# Tuning a nanobody against a Nocardiaceae DUF3846 protein

The target, from a DUF3846 domain-containing protein of Nocardiaceae: MFGAALEKCREQADLVINGHEPLEADMQALRISTDANVSRIDLVEGGRKISDGLRAEIGCQFFDVVSLPDGNGGRIDMWLDDEGMYGVGVNPAASFVARRLAPAVQQFFFGNVVFASSDDEGETIALSDRQVHTILEALAVAACPDPEQRADWVAVAARRFGVASPTRV

The starting binder, a 116-residue nanobody: QVQLVESGGGLVQPRGSLRLSCAASGFAFSYYSMSWYRQAPGKEREMVSTISGSSGRTNYSDSVKGRFTISRDNAKNTVYLHMNSLKPEDTAVYYCNAGRYGVEPWGQGTQVTVSS

Predicted complex (target, then binder):
């Protein structure tokens, strides 16, 4: 099951990183489409409510959330279509990210997704730059079969998003 | 962080009723699907029922359809499982979960015992 999710991500020809050079975002989030288009977005763009941003970026009326550990004591929340499994396609890239963050989770996830963070009170907050890198590193496993190229892939993707360089030394 | 505290279990006779409660905190409860799972001795944990946060849609496993009702009170951050027509086969520890995907963490659960 794990290998099947990875294989589907690689069978989607290229992960497409859509960046905004020096993007200002009041609430940065990552959107991953079912065709592996990865975008850095502002979830509250134009002053919209978080719930309206989620509906717009996922393309649904009713959403649900899966809260995942970020590997550093924080949370990465994956927002998705509540009814996606009934009417939209699987999201192999998002499913792979979820499994890498929470290995016990083995189901597939459906539809476009939005990754954000939450604080200790459960309020939705922006992804940190470190959390963006965590998601990009997971995607790099799917995008780059050669492990030696993954750090470069992440660095290019982070630069396209205007996200600070990784501090991993 | 996420906390889930189940209560309302106990010993009950066959065809009896119980109401389980799950108090939740540490997340935006009203947006989350909530679920009940159960685990009988020597068995794997299994899904019993789910309730969507945004749509309010409910789902039930075949073994409990027509006997169990899931509900939620968003003002109290609480999800309920109303269990009617209980059978000895319903004996298990009952857990609530944030989401419908069985993701950590789990509470300690509440024991339901239906005497034979």
């Amino acid at each position: 099951m794990f290998g099947a999710a990875l294989e589907k991500c690689r069978e989607q020809a290229d992960l497409v990183i859509n960046g905004h050079e020096p993007l200002e975002a009041d609430m940065q989030a990552l959107r991953i489409s079912t065709d592996a288009n990865v975008s850095r977005i502002d979830l509250v763009e134009g002053g919209r409510k978080i719930s309206d941003g989620l509906r717009a970026e996922i393309g649904c009326q009713f959403f649900d959330v899966v809260s995942l550990p970020d590997g550093n004591g924080g949370r990465i929340d994956m927002w998705l279509d509540d009814e996606g499994m009934y009417g939209v396609g699987v999201n192999p890239a998002a499913s792979f990210v979820a499994r890498r963050l929470a290995p016990a989770v083995q189901q597939f996830f459906f539809g476009n997704v939005v990754f954000a963070s939450s604080d200790d009170e459960g309020e939705t907050i922006a992804l940190s730059d470190r959390q963006v890198h965590t998601i990009l590193e997971a995607l790099a496993v799917a995008a780059c079969p050669d492990p030696e190229q993954r750090a470069d892939w992440v660095a290019v993707a982070a630069r396209r998003f205007g996200v600070a360089s990784p501090t991993r030394v | 962080q996420v906390q889930l505290v189940e209560s309302g279990g106990g010993l009950v006779q066959p065809r009896g009723s119980l109401r389980l409660s799950c108090a939740a905190s540490g997340f935006a409860f009203s947006y989350y699907s909530m679920s009940w799972y159960r685990q009988a001795p020597g068995k794997e944990r299994e899904m019993v029922s789910t309730i969507s946060g945004s749509s309010g849609r409910t789902n039930y496993s075949d073994s409990v359809k027509g006997r169990f009702t899931i509900s939620r009170d968003n003002a109290k951050n609480t999800v309920y499982l109303h269990m009617n027509s209980l059978k000895p086969e319903d004996t298990a520890v009952y857990y609530c979960n944030a989401g419908r995907y069985g993701v950590e963490p789990w509470g300690q659960g509440t024991q339901v015992t239906v005497s034979s």

The target site centers on strands carrying hydrophobic Phe63, Val65, Val66 and Trp79, with Phe62 and Phe109 in loops and Tyr86 in a helix. It also offers acidic side chains, including Asp64, Asp82, Asp120 and Glu121.

All structures and binding changes here are computed, not measured. Numbering runs sequentially along each chain rather than by an antibody scheme. Every swap is made in the binder, and each design is compared with the incumbent, the best one so far.

## Tyr101 to Met

The first design puts methionine in place of Tyr101 in CDR3, the third binding loop. The starting nanobody has no reliable pose on the target, so its contacts are unknown. Relative to that incumbent, the swap is predicted to be detrimental to binding. A flexible chain replaces an aromatic ring, but the pose remains too uncertain to explain the loss.

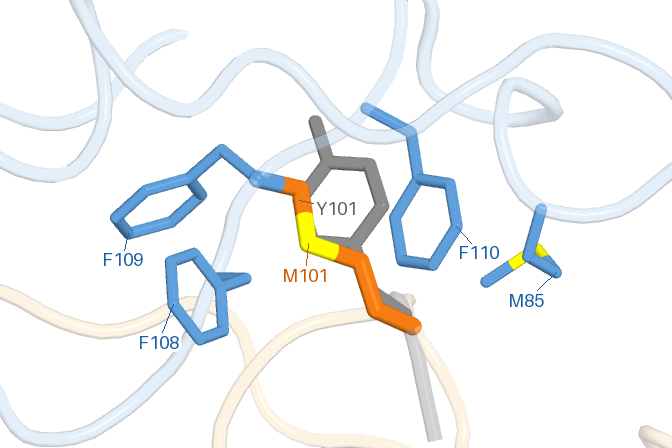
Methionine (orange) in place of Tyr101 (gray), with target Met85, Phe108 and Phe109 (blue) and the old binder laid onto the new pose. Only one of the repeated predictions is pictured each time, with dashes for its possible hydrogen bonds; the text goes by what most predictions agree on, which may be fewer bonds.

## Tyr32 to Asn, Tyr101 to Asp

This design has asparagine in place of Tyr32 in CDR1 and aspartate in place of Tyr101. The predicted effect on binding is detrimental. No dependable pose emerges, though added negative charge may suit an acidic site poorly.

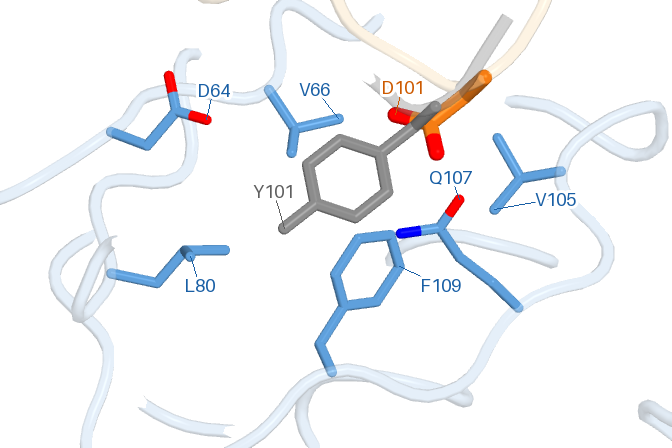
Aspartate in place of Tyr101, with target Asp64, Val66 and Phe109.

## Phe27 to Arg, Ser33 to Lys

CDR1 takes arginine in place of Phe27 and lysine in place of Ser33. In this variant, the modelled interaction is weakened. Its placement stays unresolved, and simply adding positive charge appears insufficient.

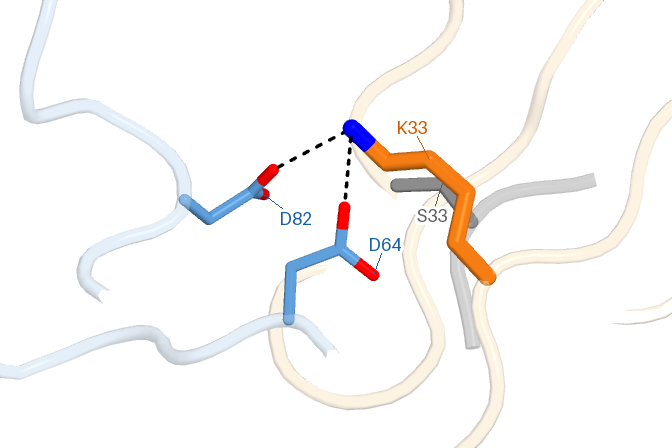
Lysine in place of Ser33, with target Asp64 and Asp82.

## Tyr31 to Gly, Tyr101 to Leu

Glycine goes in place of Tyr31 in CDR1, and leucine in place of Tyr101. The pair is expected to harm binding relative to the incumbent. Both swaps remove rings, but without a trustworthy pose their roles are unclear.

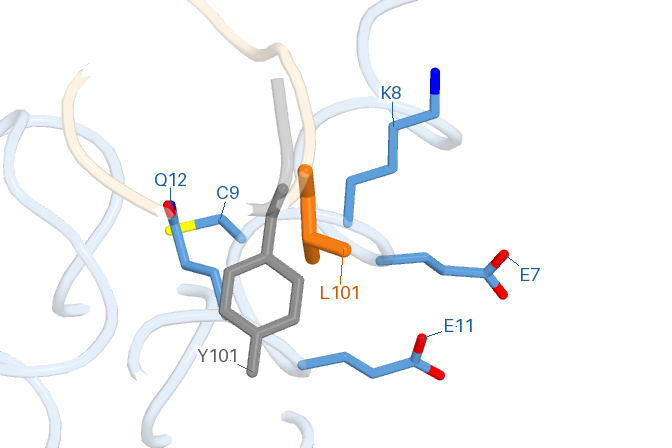
Leucine in place of Tyr101, with target Glu7, Lys8 and Glu11 and the old binder laid onto the new pose.

## Asn59 to Pro

CDR2 receives proline in place of Asn59. The computed effect on binding is unfavorable. There are no reliable contacts to inspect, although proline restricts the backbone and may disturb its local shape.

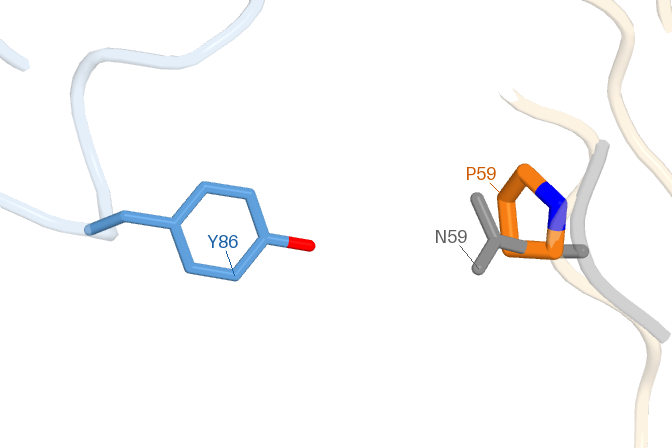
Proline in place of Asn59, with target Tyr86.

## Ala28 to Pro, Thr58 to Pro

Prolines go in place of Ala28 in CDR1 and Thr58 in CDR2. In this design, the predicted interaction is weakened. The pose is still unsettled, and either proline could be imposing an awkward backbone geometry.

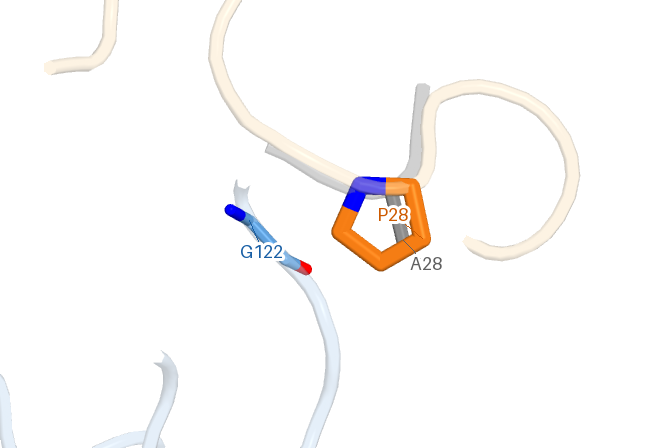
Proline in place of Ala28, with target Gly122.

## Tyr32 to Ile

Here isoleucine stands in place of Tyr32. The swap is predicted to bind less well than the incumbent. A branched hydrocarbon replaces a ring and its hydroxyl, but no clear interface shows why that matters.

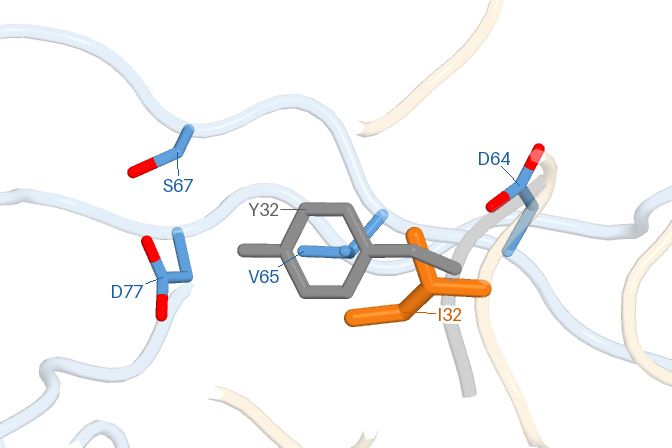
Isoleucine in place of Tyr32, with target Val65, Ser67 and Asp77.

## Arg100 to Phe

CDR3 takes phenylalanine in place of Arg100. The modelled effect on binding is detrimental. The pose remains uncertain, though giving up a positive charge could be costly against this acidic site.

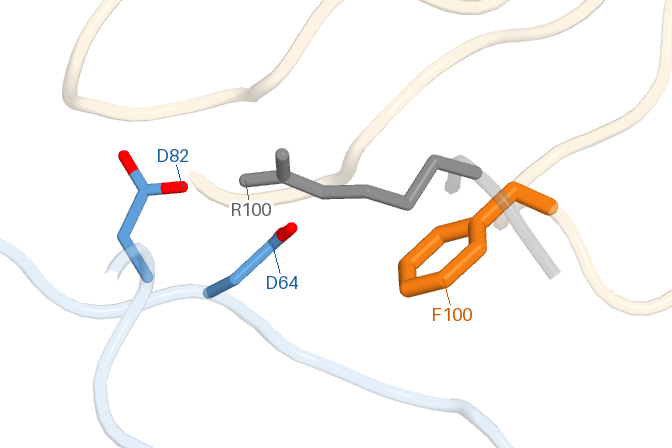
Phenylalanine in place of Arg100, with target Asp64 and Asp82.

## Gly26 to His, Phe27 to Ile

The starting nanobody, still the incumbent, receives histidine in place of Gly26 and isoleucine in place of Phe27, both in CDR1. The predicted interaction is greatly strengthened, and both swaps carry forward.

A credible pose now appears. His26 lies against target Glu121 and hydrogen-bonds to it, while Ile27 only grazes target Glu121 and Gly122. The pair may help CDR1 settle against this loop, but this design cannot separate their contributions.

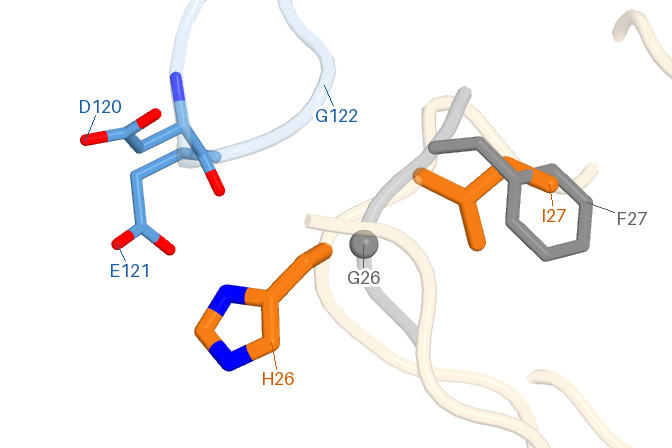
Histidine in place of Gly26 and isoleucine in place of Phe27, with target Asp120, Glu121 and Gly122.

## Tyr32 to Ser

Serine goes in place of Tyr32, which rests against target Val65 and Ser67. Relative to the new incumbent, the swap is expected to be detrimental to binding.

Ser32 scarcely reaches target Asp64 and Val65. Binder His26 gains contact with target Asp120 but loses its hydrogen bond to Glu121, and binder Gln1 loses its backbone bond to Asp120. Serine may be too small to support the loop's position.

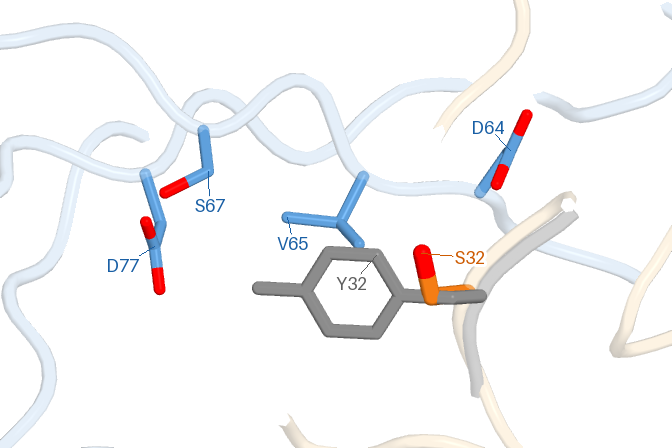
Serine in place of Tyr32, with target Asp64, Val65 and Ser67.

## Tyr32 to Phe, Tyr101 to Arg

This design has phenylalanine in place of Tyr32 and arginine in place of Tyr101. The first tyrosine touches target Val65 and Ser67, the second target Val66, Gln107 and Phe109. The predicted effect on binding is strongly detrimental.

The binder can no longer be placed reliably. Forcing a charge onto a largely hydrophobic patch is a plausible cause, though the lost hydroxyl at position 32 may contribute.

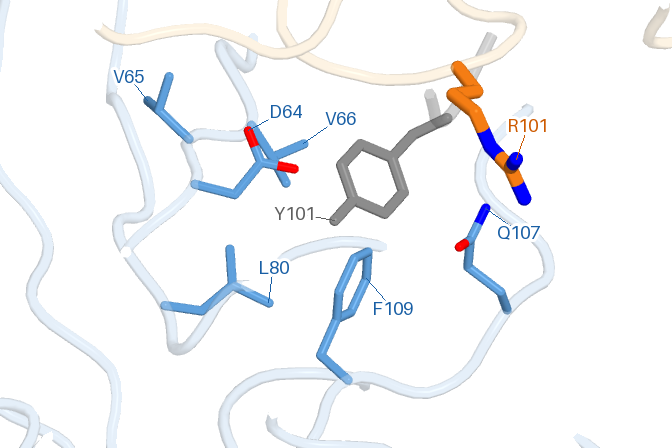
Arginine in place of Tyr101, laid onto the earlier pose, with target Val66, Gln107 and Phe109.

## Tyr32 to His

Histidine goes in place of Tyr32, again changing the residue that meets target Val65 and Ser67. In this variant, the modelled interaction is strengthened, making it the incumbent.

His32 keeps only the Val65 contact, so its contacts do not explain the gain. A compact polar ring may fit better than tyrosine or branched isoleucine while reaching farther than serine.

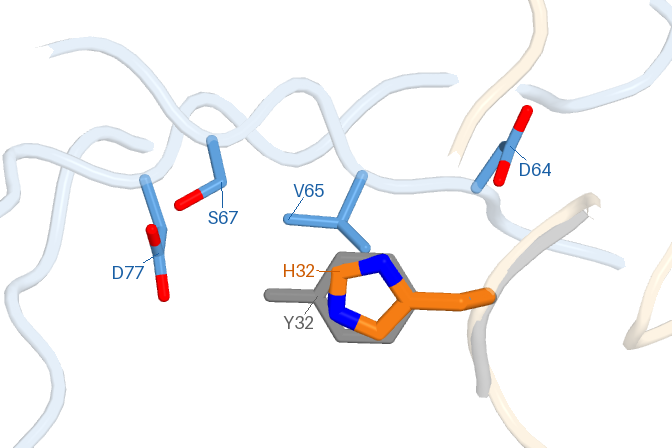
Histidine in place of Tyr32, with target Val65, Ser67 and Asp77.

## Tyr101 to Val

Valine stands in place of Tyr101, which now hydrogen-bonds to target Asp64 as well as covering Val66, Gln107 and Phe109. The swap is predicted to be highly detrimental relative to the incumbent.

Val101 keeps those packing partners and adds target Val105, but the Asp64 bond disappears, as does one from binder His26 to the target's Asp120 backbone. Hydrophobic contact alone seems insufficient where tyrosine supplies both a broad ring and a polar tip.

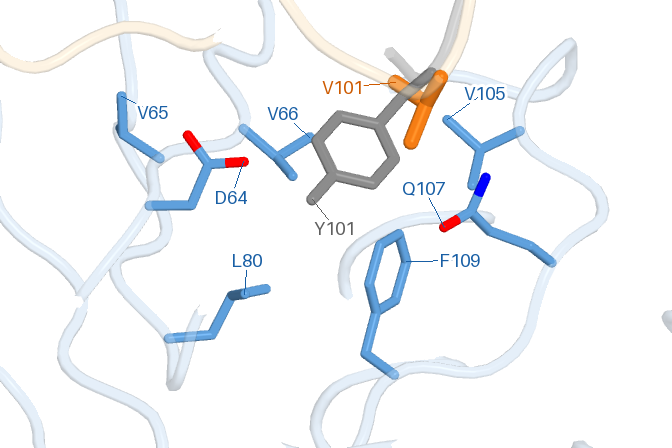
Valine in place of Tyr101, with target Asp64, Val66, Val105 and Phe109.

## Ser54 to Ile, Arg100 to Lys

Isoleucine goes in place of Ser54 in CDR2, and lysine in place of Arg100. Ser54 touches target Phe62 and hydrogen-bonds to the Phe63 backbone. Arg100 forms salt bridges with target Asp64 and Asp82 and bonds to the latter's backbone. The computed effect on binding is favorable, and both swaps are kept.

Ile54 nestles against both target phenylalanines, while Lys100 retains only the Asp82 salt bridge. Binder Tyr101 gains packing against target Asp64, and binder Ser55 loses a hydrogen bond to target Asp82. Better hydrophobic cover may outweigh the lost polar contacts, but neither swap is tested alone.

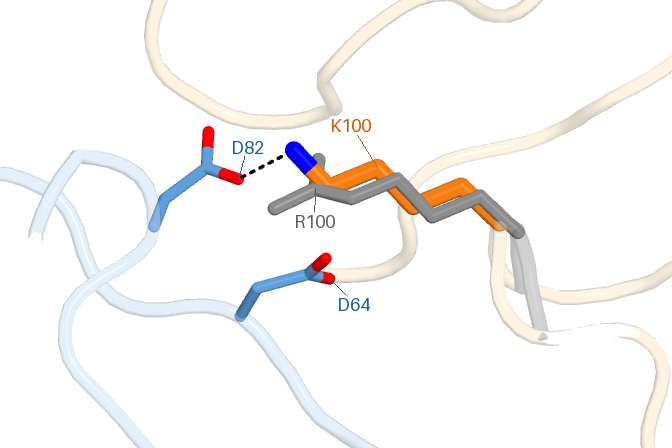
Lysine in place of Arg100, with target Asp64 and Asp82.

## Tyr31 to Gly, His32 to Arg

This design puts glycine in place of Tyr31, which lies on target Phe63 and Trp79, and arginine in place of His32, which touches target Val65. The predicted interaction is roughly preserved, and the incumbent stays.

Gly31 makes little contact, and binder Tyr101 loses its packing with target Gln107. Arg32, however, keeps Val65 while adding a salt bridge to target Asp77 and a hydrogen bond to the target's Gly122 backbone. Gains and losses may cancel.

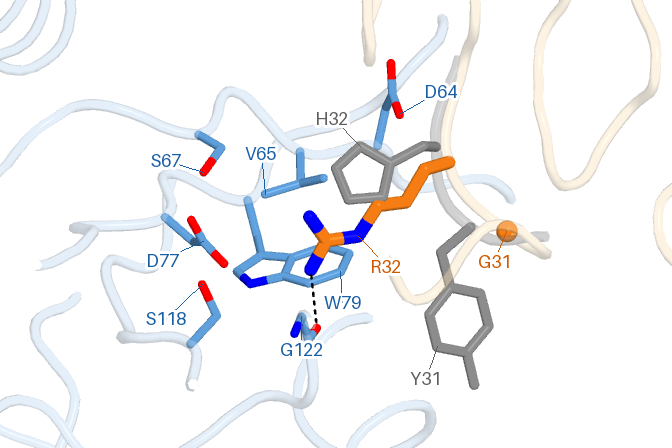
Arginine in place of His32 and glycine in place of Tyr31, with target Val65, Asp77, Trp79 and Gly122.

## His26 to Gly

Glycine returns in place of His26, which contacts and hydrogen-bonds to target Glu121. The swap is expected to be about neutral for binding, so the incumbent keeps histidine.

Gly26 merely brushes target residues 119 to 122. Binder Gln1 gains a hydrogen bond to target Asp120, while binder Ile27 loses its backbone bond to target Glu121 and binder Tyr101 its packing against target Asp64. Since histidine looks dispensable here, the earlier large gain may owe more to isoleucine in place of Phe27.

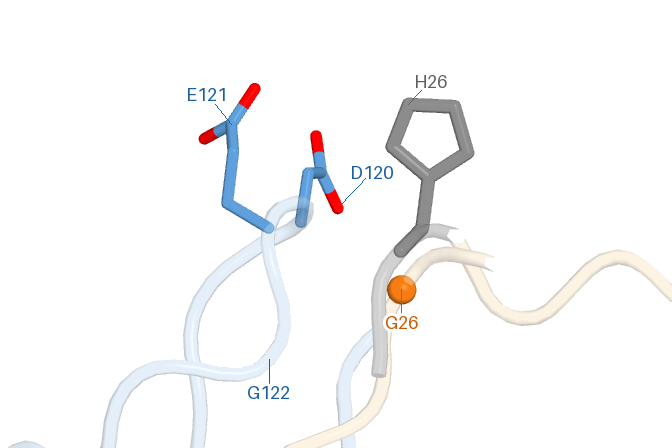
Glycine in place of His26, with target Asp120, Glu121 and Gly122.

## Arg57 to Asn, Tyr101 to Arg

Asparagine goes in place of Arg57, a CDR2 residue leaning on target Tyr86, and arginine in place of Tyr101, which engages target Asp64, Val66, Gln107 and Phe109. The modelled effect on binding is severely detrimental.

The pose becomes unreliable. Both designs containing Arg101 share this result, which casts suspicion on that swap without isolating it.

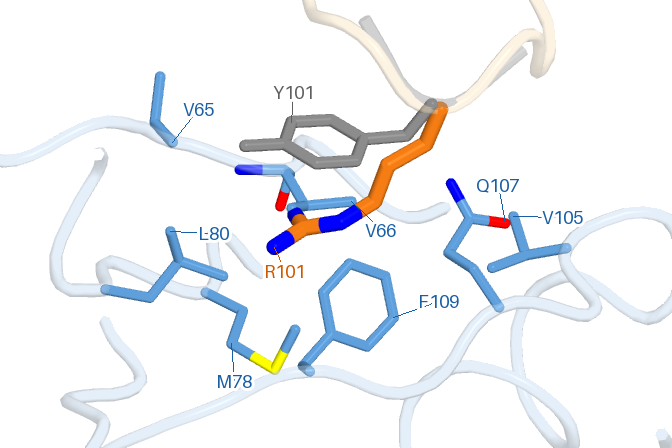
Arginine in place of Tyr101, laid onto the earlier pose, with target Val66, Leu80 and Phe109.

## Ala28 to Pro, Arg57 to Gly

Proline stands in place of Ala28, which skims target Gly122, and glycine in place of Arg57, the partner of target Tyr86. In this variant, the predicted interaction is weakened.

Pro28 only grazes target Trp79 and Gly122, and Gly57 has no lasting contact. Binder His26 and Ile27 both lose their hydrogen bonds to target Glu121. A shifted CDR1, the lost Tyr86 contact or both could be responsible.

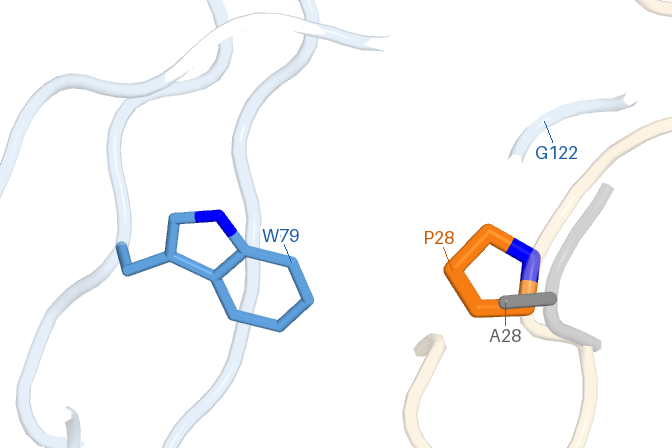
Proline in place of Ala28, with target Trp79 and Gly122.

## The resulting design: His26, Ile27, His32, Ile54 and Lys100

The best design overall carries these five swaps. It has a well-defined modelled interface and is predicted to bind far better than the start.

Its sequence: QVQLVESGGGLVQPRGSLRLSCAASHIAFSYHSMSWYRQAPGKEREMVSTISGISGRTNYSDSVKGRFTISRDNAKNTVYLHMNSLKPEDTAVYYCNAGKYGVEPWGQGTQVTVSS

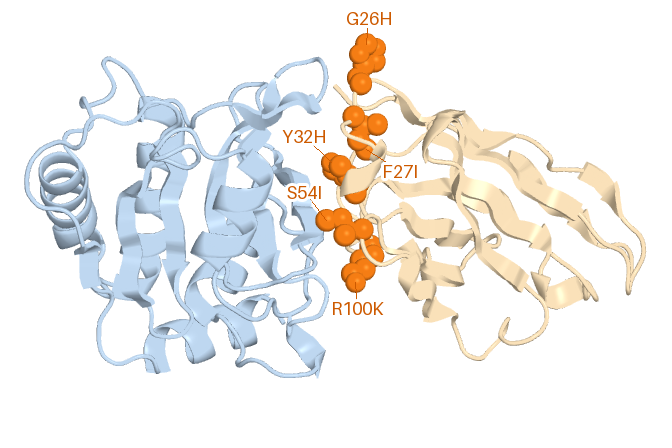
The whole final complex, with the target pale blue, the binder pale orange and side chains that differ from the start as orange spheres.

## What this target wants from a binder

In CDR3, the predictions favor tyrosine at position 101, covering target Val66, Gln107 and Phe109 while hydrogen-bonding to Asp64. Beside it, they favor a positive charge at position 100 to meet target Asp82.

In CDR1, they favor isoleucine at 27, whose backbone pairs with target Glu121, and histidine at 32 against target Val65. Position 26 accepts histidine or glycine. Binder Tyr31 covers target Phe63 and Trp79, and its removal is tolerated only in the design that also has Arg32. In CDR2, the favored design sets hydrophobic Ile54 against target Phe62 and Phe63, and the long Arg57 side chain against target Tyr86.

The predictions argue against replacing binder Tyr101, particularly with valine or arginine, and against serine or isoleucine at 32 and phenylalanine at 100. Every design adding proline to CDR1 or CDR2 also fares worse, although only the swap at 59 is tested alone.